# Refining a nanobody against a MIP18 family-like protein

The target is a MIP18 family-like domain-containing protein from Candidatus Woykebacteria.

Target sequence: MTTAVTDTHVQRAISELQAVITERYPTATFDVTAGEDEPTAIHLRTTVDLDDPDEVLDLVIDRVLAFQVEQGIPVHVIPLRTPKRLAQLLKQTSAQQTPAALIGVDVQ

Starting nanobody, numbered sequentially along the chain: EVQLVESGGGLVQAGESLRLSCAASGSTSGISYMGWYRQPPGKQREGVAAIASSGFKMYAESVKGRFAISKANAKNTVYLQMNSLRPEDTAVYYCKVFQGGRDYWGQGTQVTVSS

Predicted structure:
């Protein structure tokens, strides 16, 4: 009837998750990928402009678990920070380490 | 990364009960949900039950009313109480933890239900 990647049930699950997420987080963007460890698993990579992107998973966890456990649809939502917010986080981390690293490079 | 250790499997007669445990160790902060899957002989692995960090629970239709999932947050441990066991519940049961955007799986524990 359907293949795992193009399964109509998988596509509807992805569309439902995207709709629920976009309603709450209108600037969210998505990238659908297959899981490397489980090729039949589908990852809905969800990029949001939040300090804690896990809020996205909390929003949809009931649907995710129902798809996985009740319906056997192997979807995951993978919340990610925007590139801009990630860069800001890395600058904060680098600034804390860079002064120490530049001055005390040979400490240990 | 997360290491998982399942226990509590065994051989029982139909109608009896078992309680499975899965202890998570390692990088256990930020566990999003934990759950149980099973692989019956000659069949694909299937979902049994899951519990989110919030306490939200989900069950496969075939086990609703007979199985109960719970967790002990202080121990990073998830339990599966399996009541009214049937021969068709015979399977290797696997614990799964979703943490840091990755699935982590236990080694599996055998449950065998004789008629």
């Amino acid at each position: 009837m359907t293949t795992a990647v193009t399964d109509t049930h998988v596509q509807r699950a992805i569309s439902e998750l995207q709709a629920v997420i976009t309603e709450r987080y209108p600037t969210a963007t998505f990238d659908v990928t297959a899981g490397e460890d489980e090729p039949t698993a589908i990852h809905l990579r969800t990029t949001v402009d939040l300090d804690d992107p896990d809020e996205v998973l909390d929003l949809v966890i009931d649907r995710v678990l129902a798809f996985q456990v009740e319906q056997g649809i192997p979807v995951h939502v993978i919340p990610l920070r925007t590139p801009k917010r990630l860069a800001q986080l890395l600058k904060q981390t680098s600034a804390q380490q860079t002064p120490a690293a530049l001055i005390g490079v040979d400490v240990q | 990364e997360v290491q998982l250790v399942e226990s509590g499997g065994g051989l029982v007669q139909a109608g009896e009960s078992l309680r499975l445990s899965c202890a998570a160790s390692g990088s256990t902060s930020g566990i999003s949900y934990m759950g149980w899957y099973r692989q019956p002989p000659g069949k694909q692995r299937e979902g049994v039950a899951a519990i989110a960090s919030s306490g939200f629970k989900m069950y496969a239709e075939s086990v609703k009313g007979r199985f109960a999932i719970s967790k002990a947050n202080a121990k990073n441990t998830v339990y599966l109480q399996m009541n009214s066991l049937r021969p068709e519940d015979t399977a290797v049961y696997y614990c799964k933890v979703f943490q840091g955007g990755r699935d982590y799986w236990g080694q599996g524990t055998q449950v065998t239900v004789s008629s």

Nothing here is measured: all structures and effects on binding are a model's predictions.

## Y33R/Y59K/K96N

Problem: Before ordering Y33R/Y59K/K96N, should we expect it to hurt binding?

Solution: Yes, predicted binding suffers badly against the starting design, our current lead. The binder's Y33 (CDR1) rests on target I61 and L65 and hydrogen-bonds to Q68 and H76. Its K96 (CDR3) also bonds to Q68, while Y59 (CDR2) is peripheral. The mutant has no reliable pose, perhaps because both Q68 partners change.

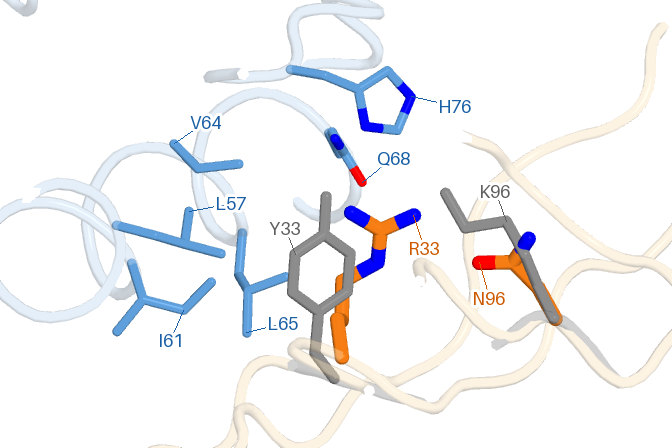
Y33R and K96N overlaid on the earlier pose near target I61, L65, Q68 and H76, with old side chains gray, new ones orange and target residues blue. Here and below, any dashes link polar atoms that lie close in one sampled model; the text follows the consensus of the predictions, so the two can differ.

## S32F/Y59F/D103K

Problem: Would S32F/Y59F/D103K be a step backward?

Solution: Yes, predicted binding worsens sharply. In the current lead, S32 (CDR1) grazes target L57, and D103 (CDR3) hydrogen-bonds to target H76. Added bulk or reversed charge could be responsible, but the mutant's placement is too uncertain to tell.

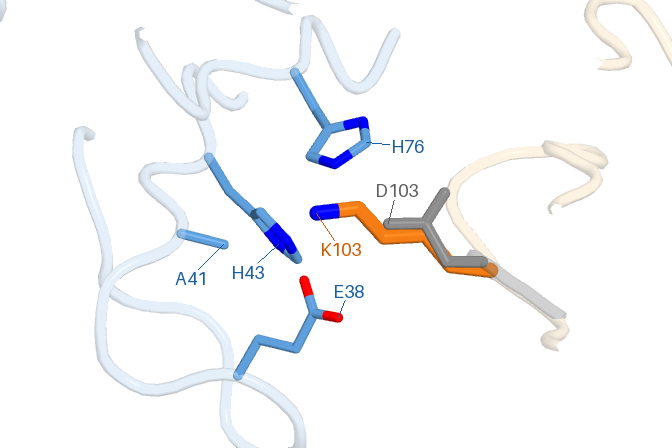
D103K overlaid on the earlier pose near target E38 and H76.

## S32Y/F56Q

Problem: Would you expect S32Y/F56Q to loosen the binder's hold?

Solution: Yes, the modelled hold loosens. The binder's Y32 gains packing against target D58 and I61. However, its F56 (CDR2) lay against target D62 and L65, whereas glutamine only brushes D62. The salt bridge from binder K64 to target E70 also disappears. These losses seem to outweigh the gain.

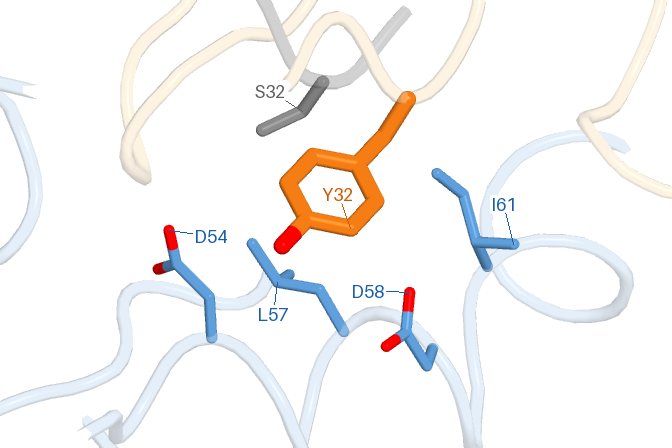
S32Y beside target L57, D58 and I61.

## Y33F/Y59M

Problem: Would Y33F/Y59M count as affinity maturation?

Solution: No, it severely erodes predicted affinity, and no dependable pose emerges. Phenylalanine keeps the ring at binder position 33 but lacks the hydroxyl for bonding to target Q68 and H76. That hydroxyl may matter, though Y59M could share the blame.

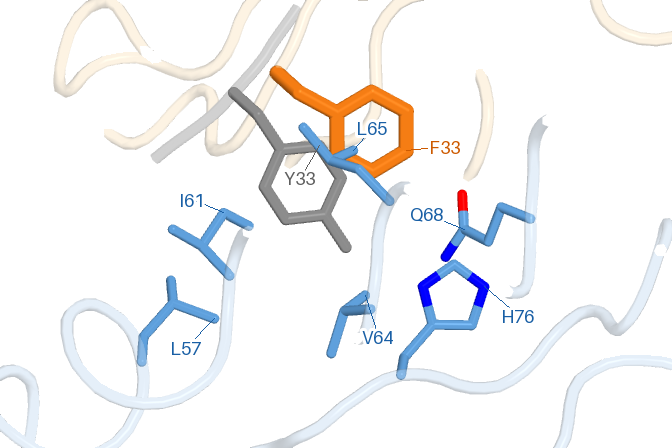
Y33F beside target I61, L65, Q68 and H76.

## Y33P/D103Y

Problem: Should we expect Y33P/D103Y to hurt binding?

Solution: Yes, predicted binding suffers, and the pose becomes uncertain. Both replaced binder residues hydrogen-bond to target H76 in the current lead. Proline also removes the aromatic ring and restricts the backbone, plausibly unsettling CDR1.

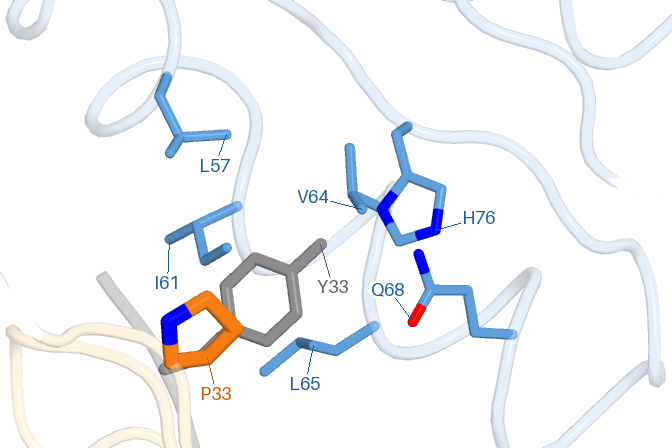
Y33P overlaid on the earlier pose near target I61, L65 and Q68.

## T28I/D103S

Problem: Would T28I/D103S set this binder back?

Solution: No, it is a large predicted step forward and becomes the current lead. The contacts do not explain why. Binder position 28 (CDR1) makes no lasting contact before or after, S103 merely grazes target H76, and binder Y33 loses its H76 hydrogen bond too. Both substitutions carry forward, and neither can be credited alone.

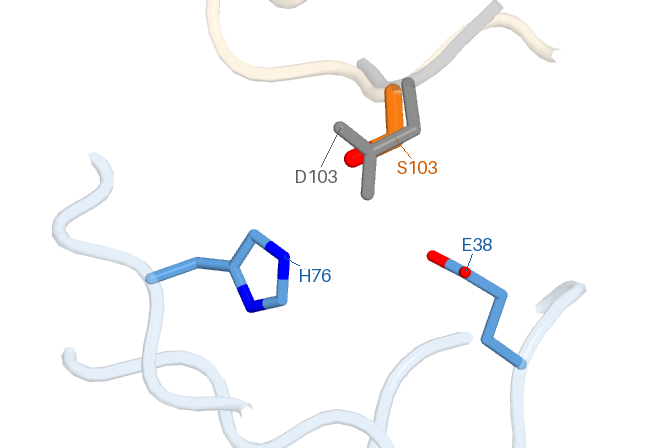
D103S beside target E38 and H76.

## A50T/F56I/G101E

Problem: Is A50T/F56I/G101E likely to loosen the hold?

Solution: Yes, the modelled hold loosens greatly. The binder's E101 (CDR3) gains a salt bridge to target R45, and T50 (CDR2) still meets target L65, but I56 gives up phenylalanine's packing. The binder shifts: its Y33 regains the bond to target H76, while K96 loses its bonds to Q68 and H76, and F98 (CDR3) leaves L57. The new bridge apparently cannot compensate.

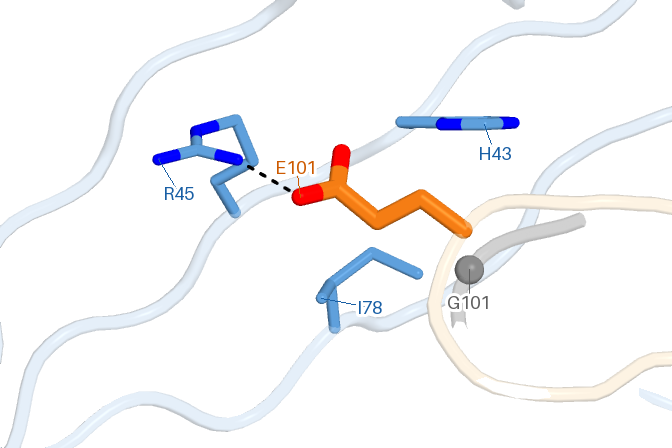
G101E near target R45 and I78, with the old binder overlaid on the new pose.

## R102Y/S103N

Problem: Would R102Y/S103N be expected to mature affinity?

Solution: No, predicted affinity falls steeply. The binder's N103 restores a hydrogen bond to target H76, and position 102 (CDR3) has no stable contact as either residue. The contacts leave the decline unexplained: an extra hydrogen bond is no guarantee.

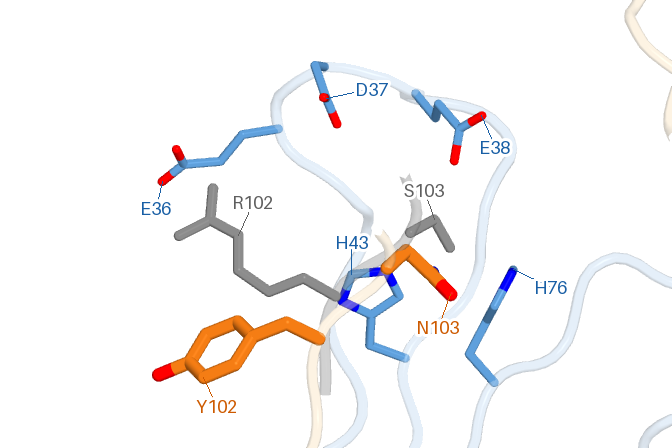
R102Y and S103N near target E38 and H76.

## S32P/Y33W/Y59Q

Problem: If we order S32P/Y33W/Y59Q, do we risk weaker binding?

Solution: Yes, predicted binding suffers heavily, with no trustworthy pose. Tryptophan is aromatic, but it may not reproduce binder Y33's fit against target I61 and L65 or its bond to Q68. The neighboring proline could also distort CDR1.

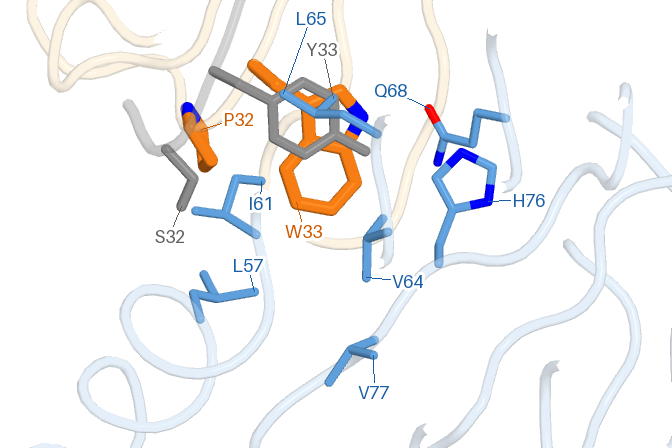
S32P and Y33W near target I61, L65 and Q68.

## S32G/A50T/S103N

Problem: Would S32G/A50T/S103N be a step backward?

Solution: Yes, predicted binding worsens greatly, and the binder has no clear placement. Its small A50 sits against target L65, where branched threonine may fit less well, while glycine could make CDR1 more flexible. A50T and S103N each appeared in an earlier setback, but neither is isolated.

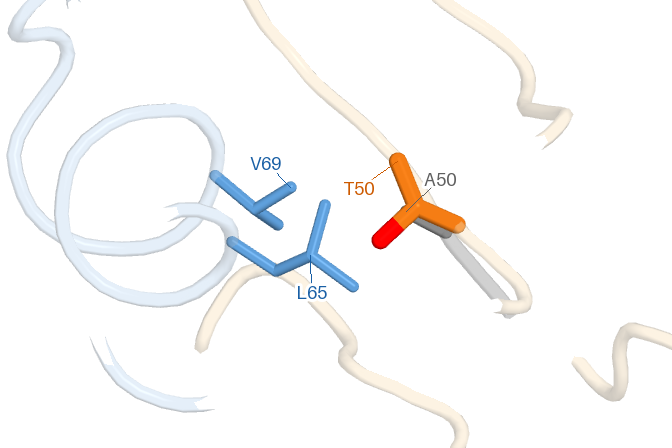
A50T beside target L65 and V69.

## S32V/F98W/S103Y

Problem: Would you expect S32V/F98W/S103Y to loosen the grip?

Solution: Yes, the modelled grip is far looser. All three larger side chains find packing, and binder W98 hydrogen-bonds to target D54. But the pose moves, separating binder Y33's hydrogen bond from target Q68, A52 from I61, and F56 from L65. The bulk probably pries the binder away from the target's helix.

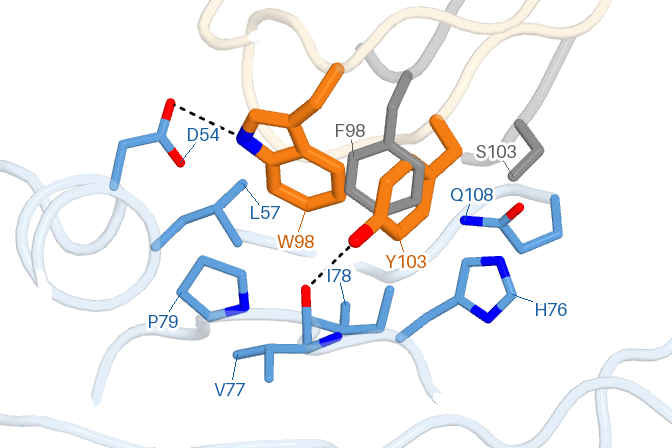
F98W and S103Y near target D54, L57, H76 and I78.

## F98T/G101T/R102F

Problem: Would F98T/G101T/R102F qualify as affinity maturation?

Solution: No, predicted affinity erodes sharply, and no convincing pose remains. The binder's F98 spans target L57, H76 and I78, a patch threonine is probably too small to cover. The other substitutions, at positions with little or no contact, might alter CDR3's shape.

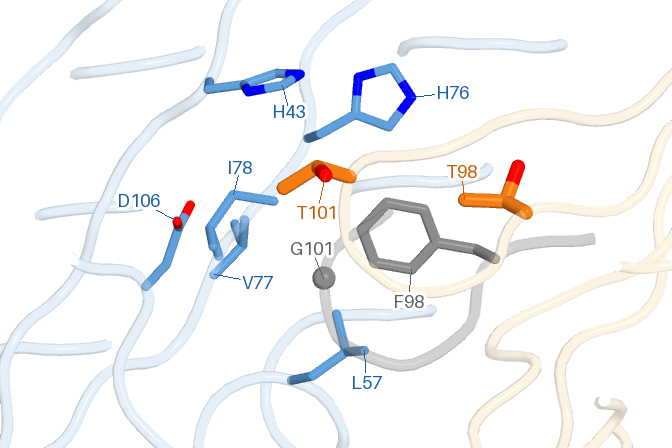
F98T and G101T near target L57, H76 and I78.

## S29F/M58A/G100R

Problem: Before ordering S29F/M58A/G100R, should we expect it to hurt binding?

Solution: No, it actually improves predicted binding and becomes the current lead, keeping all three substitutions. The binder's A58 (CDR2) retains methionine's packing on target L65, V69 and E70 but loses A66, and the salt bridge from binder K64 to E70 goes. Binder F29 (CDR1) makes no persistent contact, while R100 (CDR3) now grazes target D54. Positive charge might suit this acidic surface, but the contacts offer no firm explanation.

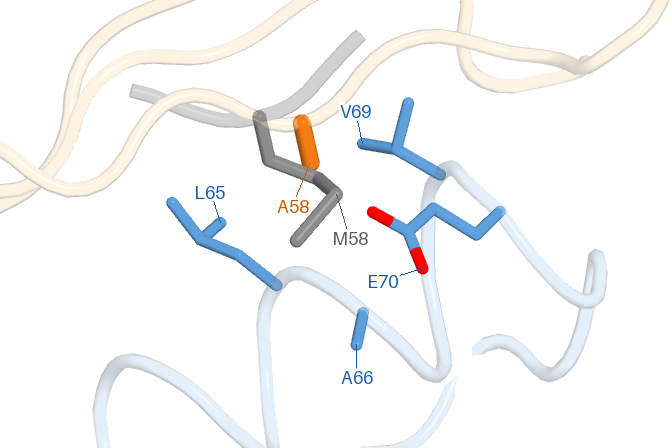
M58A beside target L65, A66, V69 and E70.

## I51S/K57Y/F98W

Problem: Would I51S/K57Y/F98W set the binder back?

Solution: Yes, predicted binding worsens a great deal. The binder's W98 keeps target H76 and I78 but loses L57, suggesting that phenylalanine fits better. Binder positions 51 and 57 (CDR2) only skim the target before and after, though serine could weaken the nanobody's own hydrophobic packing.

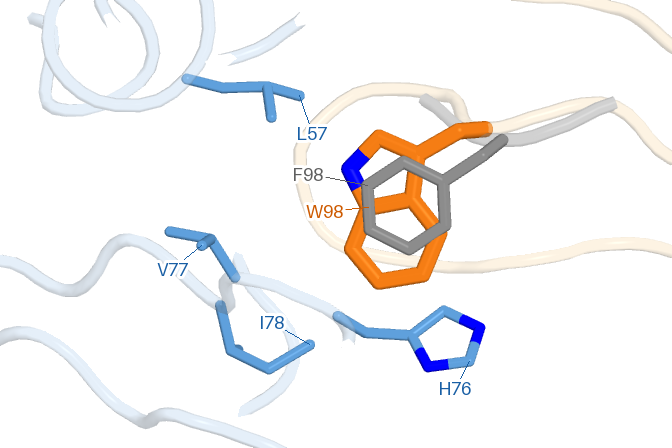
F98W beside target L57, H76 and I78.

## F98N/R100I

Problem: Is F98N/R100I likely to loosen the hold?

Solution: Yes, the modelled hold weakens drastically. The binder's small, polar N98 only brushes target L57 and no longer packs against H76 or I78. Its I100 leans on target D54 but offers that acid no complementary charge. Losing the ring is a likely cause.

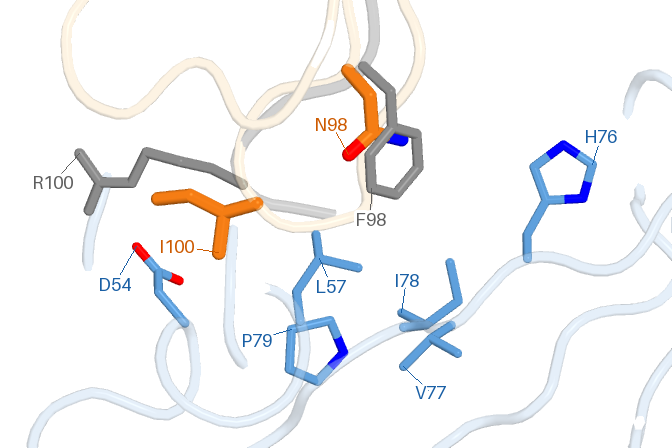
F98N and R100I near target D54, L57, H76 and I78.

## A52L/S53V/F56K

Problem: Would A52L/S53V/F56K be expected to mature affinity?

Solution: No, predicted affinity drops steeply, and the pose is unresolved. In the current lead's CDR2, A52 nestles against target I61 and S53 grazes it. Larger side chains may crowd this spot, while lysine removes the ring covering target L65.

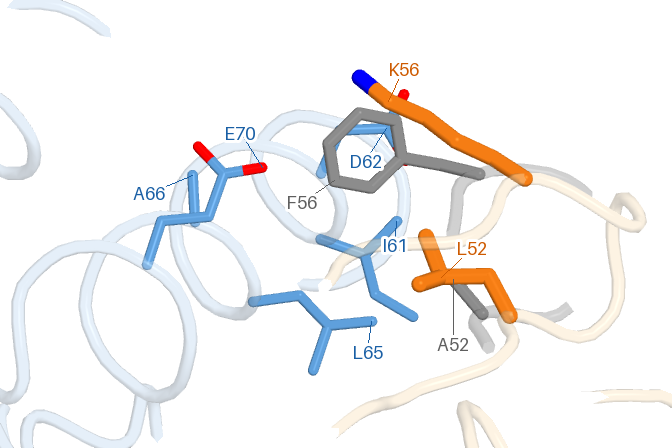
A52L and F56K overlaid on the earlier pose near target I61, D62 and L65.

## I31Y/F56K/G101Q

Problem: Should we expect I31Y/F56K/G101Q to hurt binding?

Solution: Yes, predicted binding suffers badly. The binder's K56 forms a salt bridge with target D62 but leaves L65, and Y31 (CDR1) loses isoleucine's packing on target D54, L57 and D58. In the shifted pose, binder Q101 packs on target I78, and Y33 and S103 gain hydrogen bonds. Yet binder A58 loses target E70, K96 its bond to Q68, and F98 its contact with L57. Polar gains again seem a poor trade.

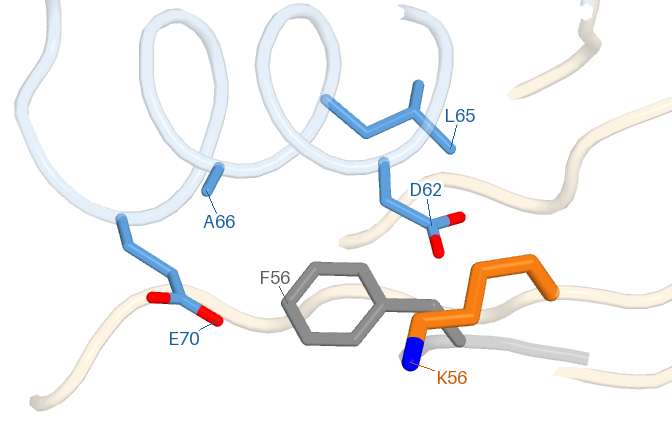
F56K beside target D62 and L65.

## Y33R/I51F/F98Y

Problem: Would Y33R/I51F/F98Y be a step backward?

Solution: Yes, predicted binding is much worse, without a reliable pose. Charged arginine is probably a poor match for target I61, V64 and L65, which binder Y33 covers. Binder Y98 also adds a hydroxyl near a largely hydrophobic patch, and F51 adds bulk, so the cause cannot be singled out.

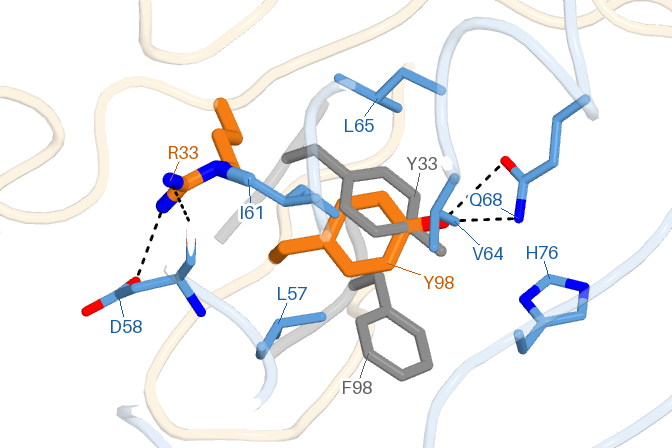
Y33R and F98Y near target L57, I61, L65, Q68 and H76.

## What this target wants

The best design carries T28I/S29F/M58A/G100R/D103S. It has a confidently modelled interface and far better predicted binding than the start.

Final sequence: EVQLVESGGGLVQAGESLRLSCAASGSIFGISYMGWYRQPPGKQREGVAAIASSGFKAYAESVKGRFAISKANAKNTVYLQMNSLRPEDTAVYYCKVFQRGRSYWGQGTQVTVSS

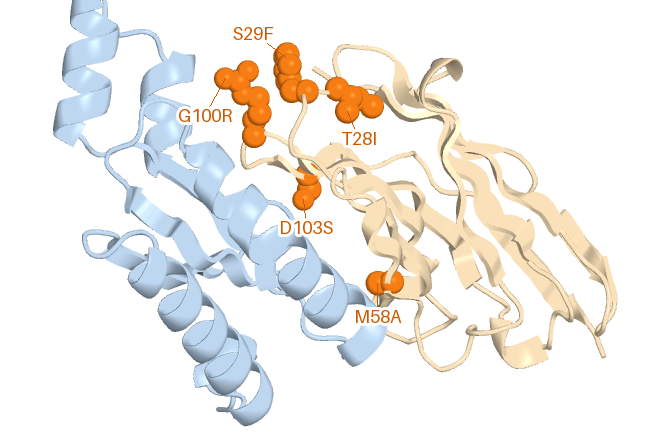
The final complex, with the target pale blue, the binder pale orange and substituted side chains as orange spheres.

The predictions favor keeping three binder aromatics: Y33 over target I61, V64 and L65, F56 against D62 and L65, and F98 across L57, H76 and I78. Every mutant replacing one fares worse, even with another aromatic, although other substitutions always accompany the change.

Around these, the modelled interface uses hydrophobic I31 against target L57 and small alanines at binder positions 50, 52 and 58 along the helix. The binder's polar groups complete it: Y33, Y37 and K96 hydrogen-bond to target Q68, K96 also to H76, S54 to D62, and W105 to E38.

The predicted gains come from combined substitutions at or beyond the interface's edge, including serine at binder position 103 and arginine at 100. The predictions disfavor crowding the helix, or gaining a salt bridge or hydrogen bond at the expense of hydrophobic packing and the bonds to target Q68.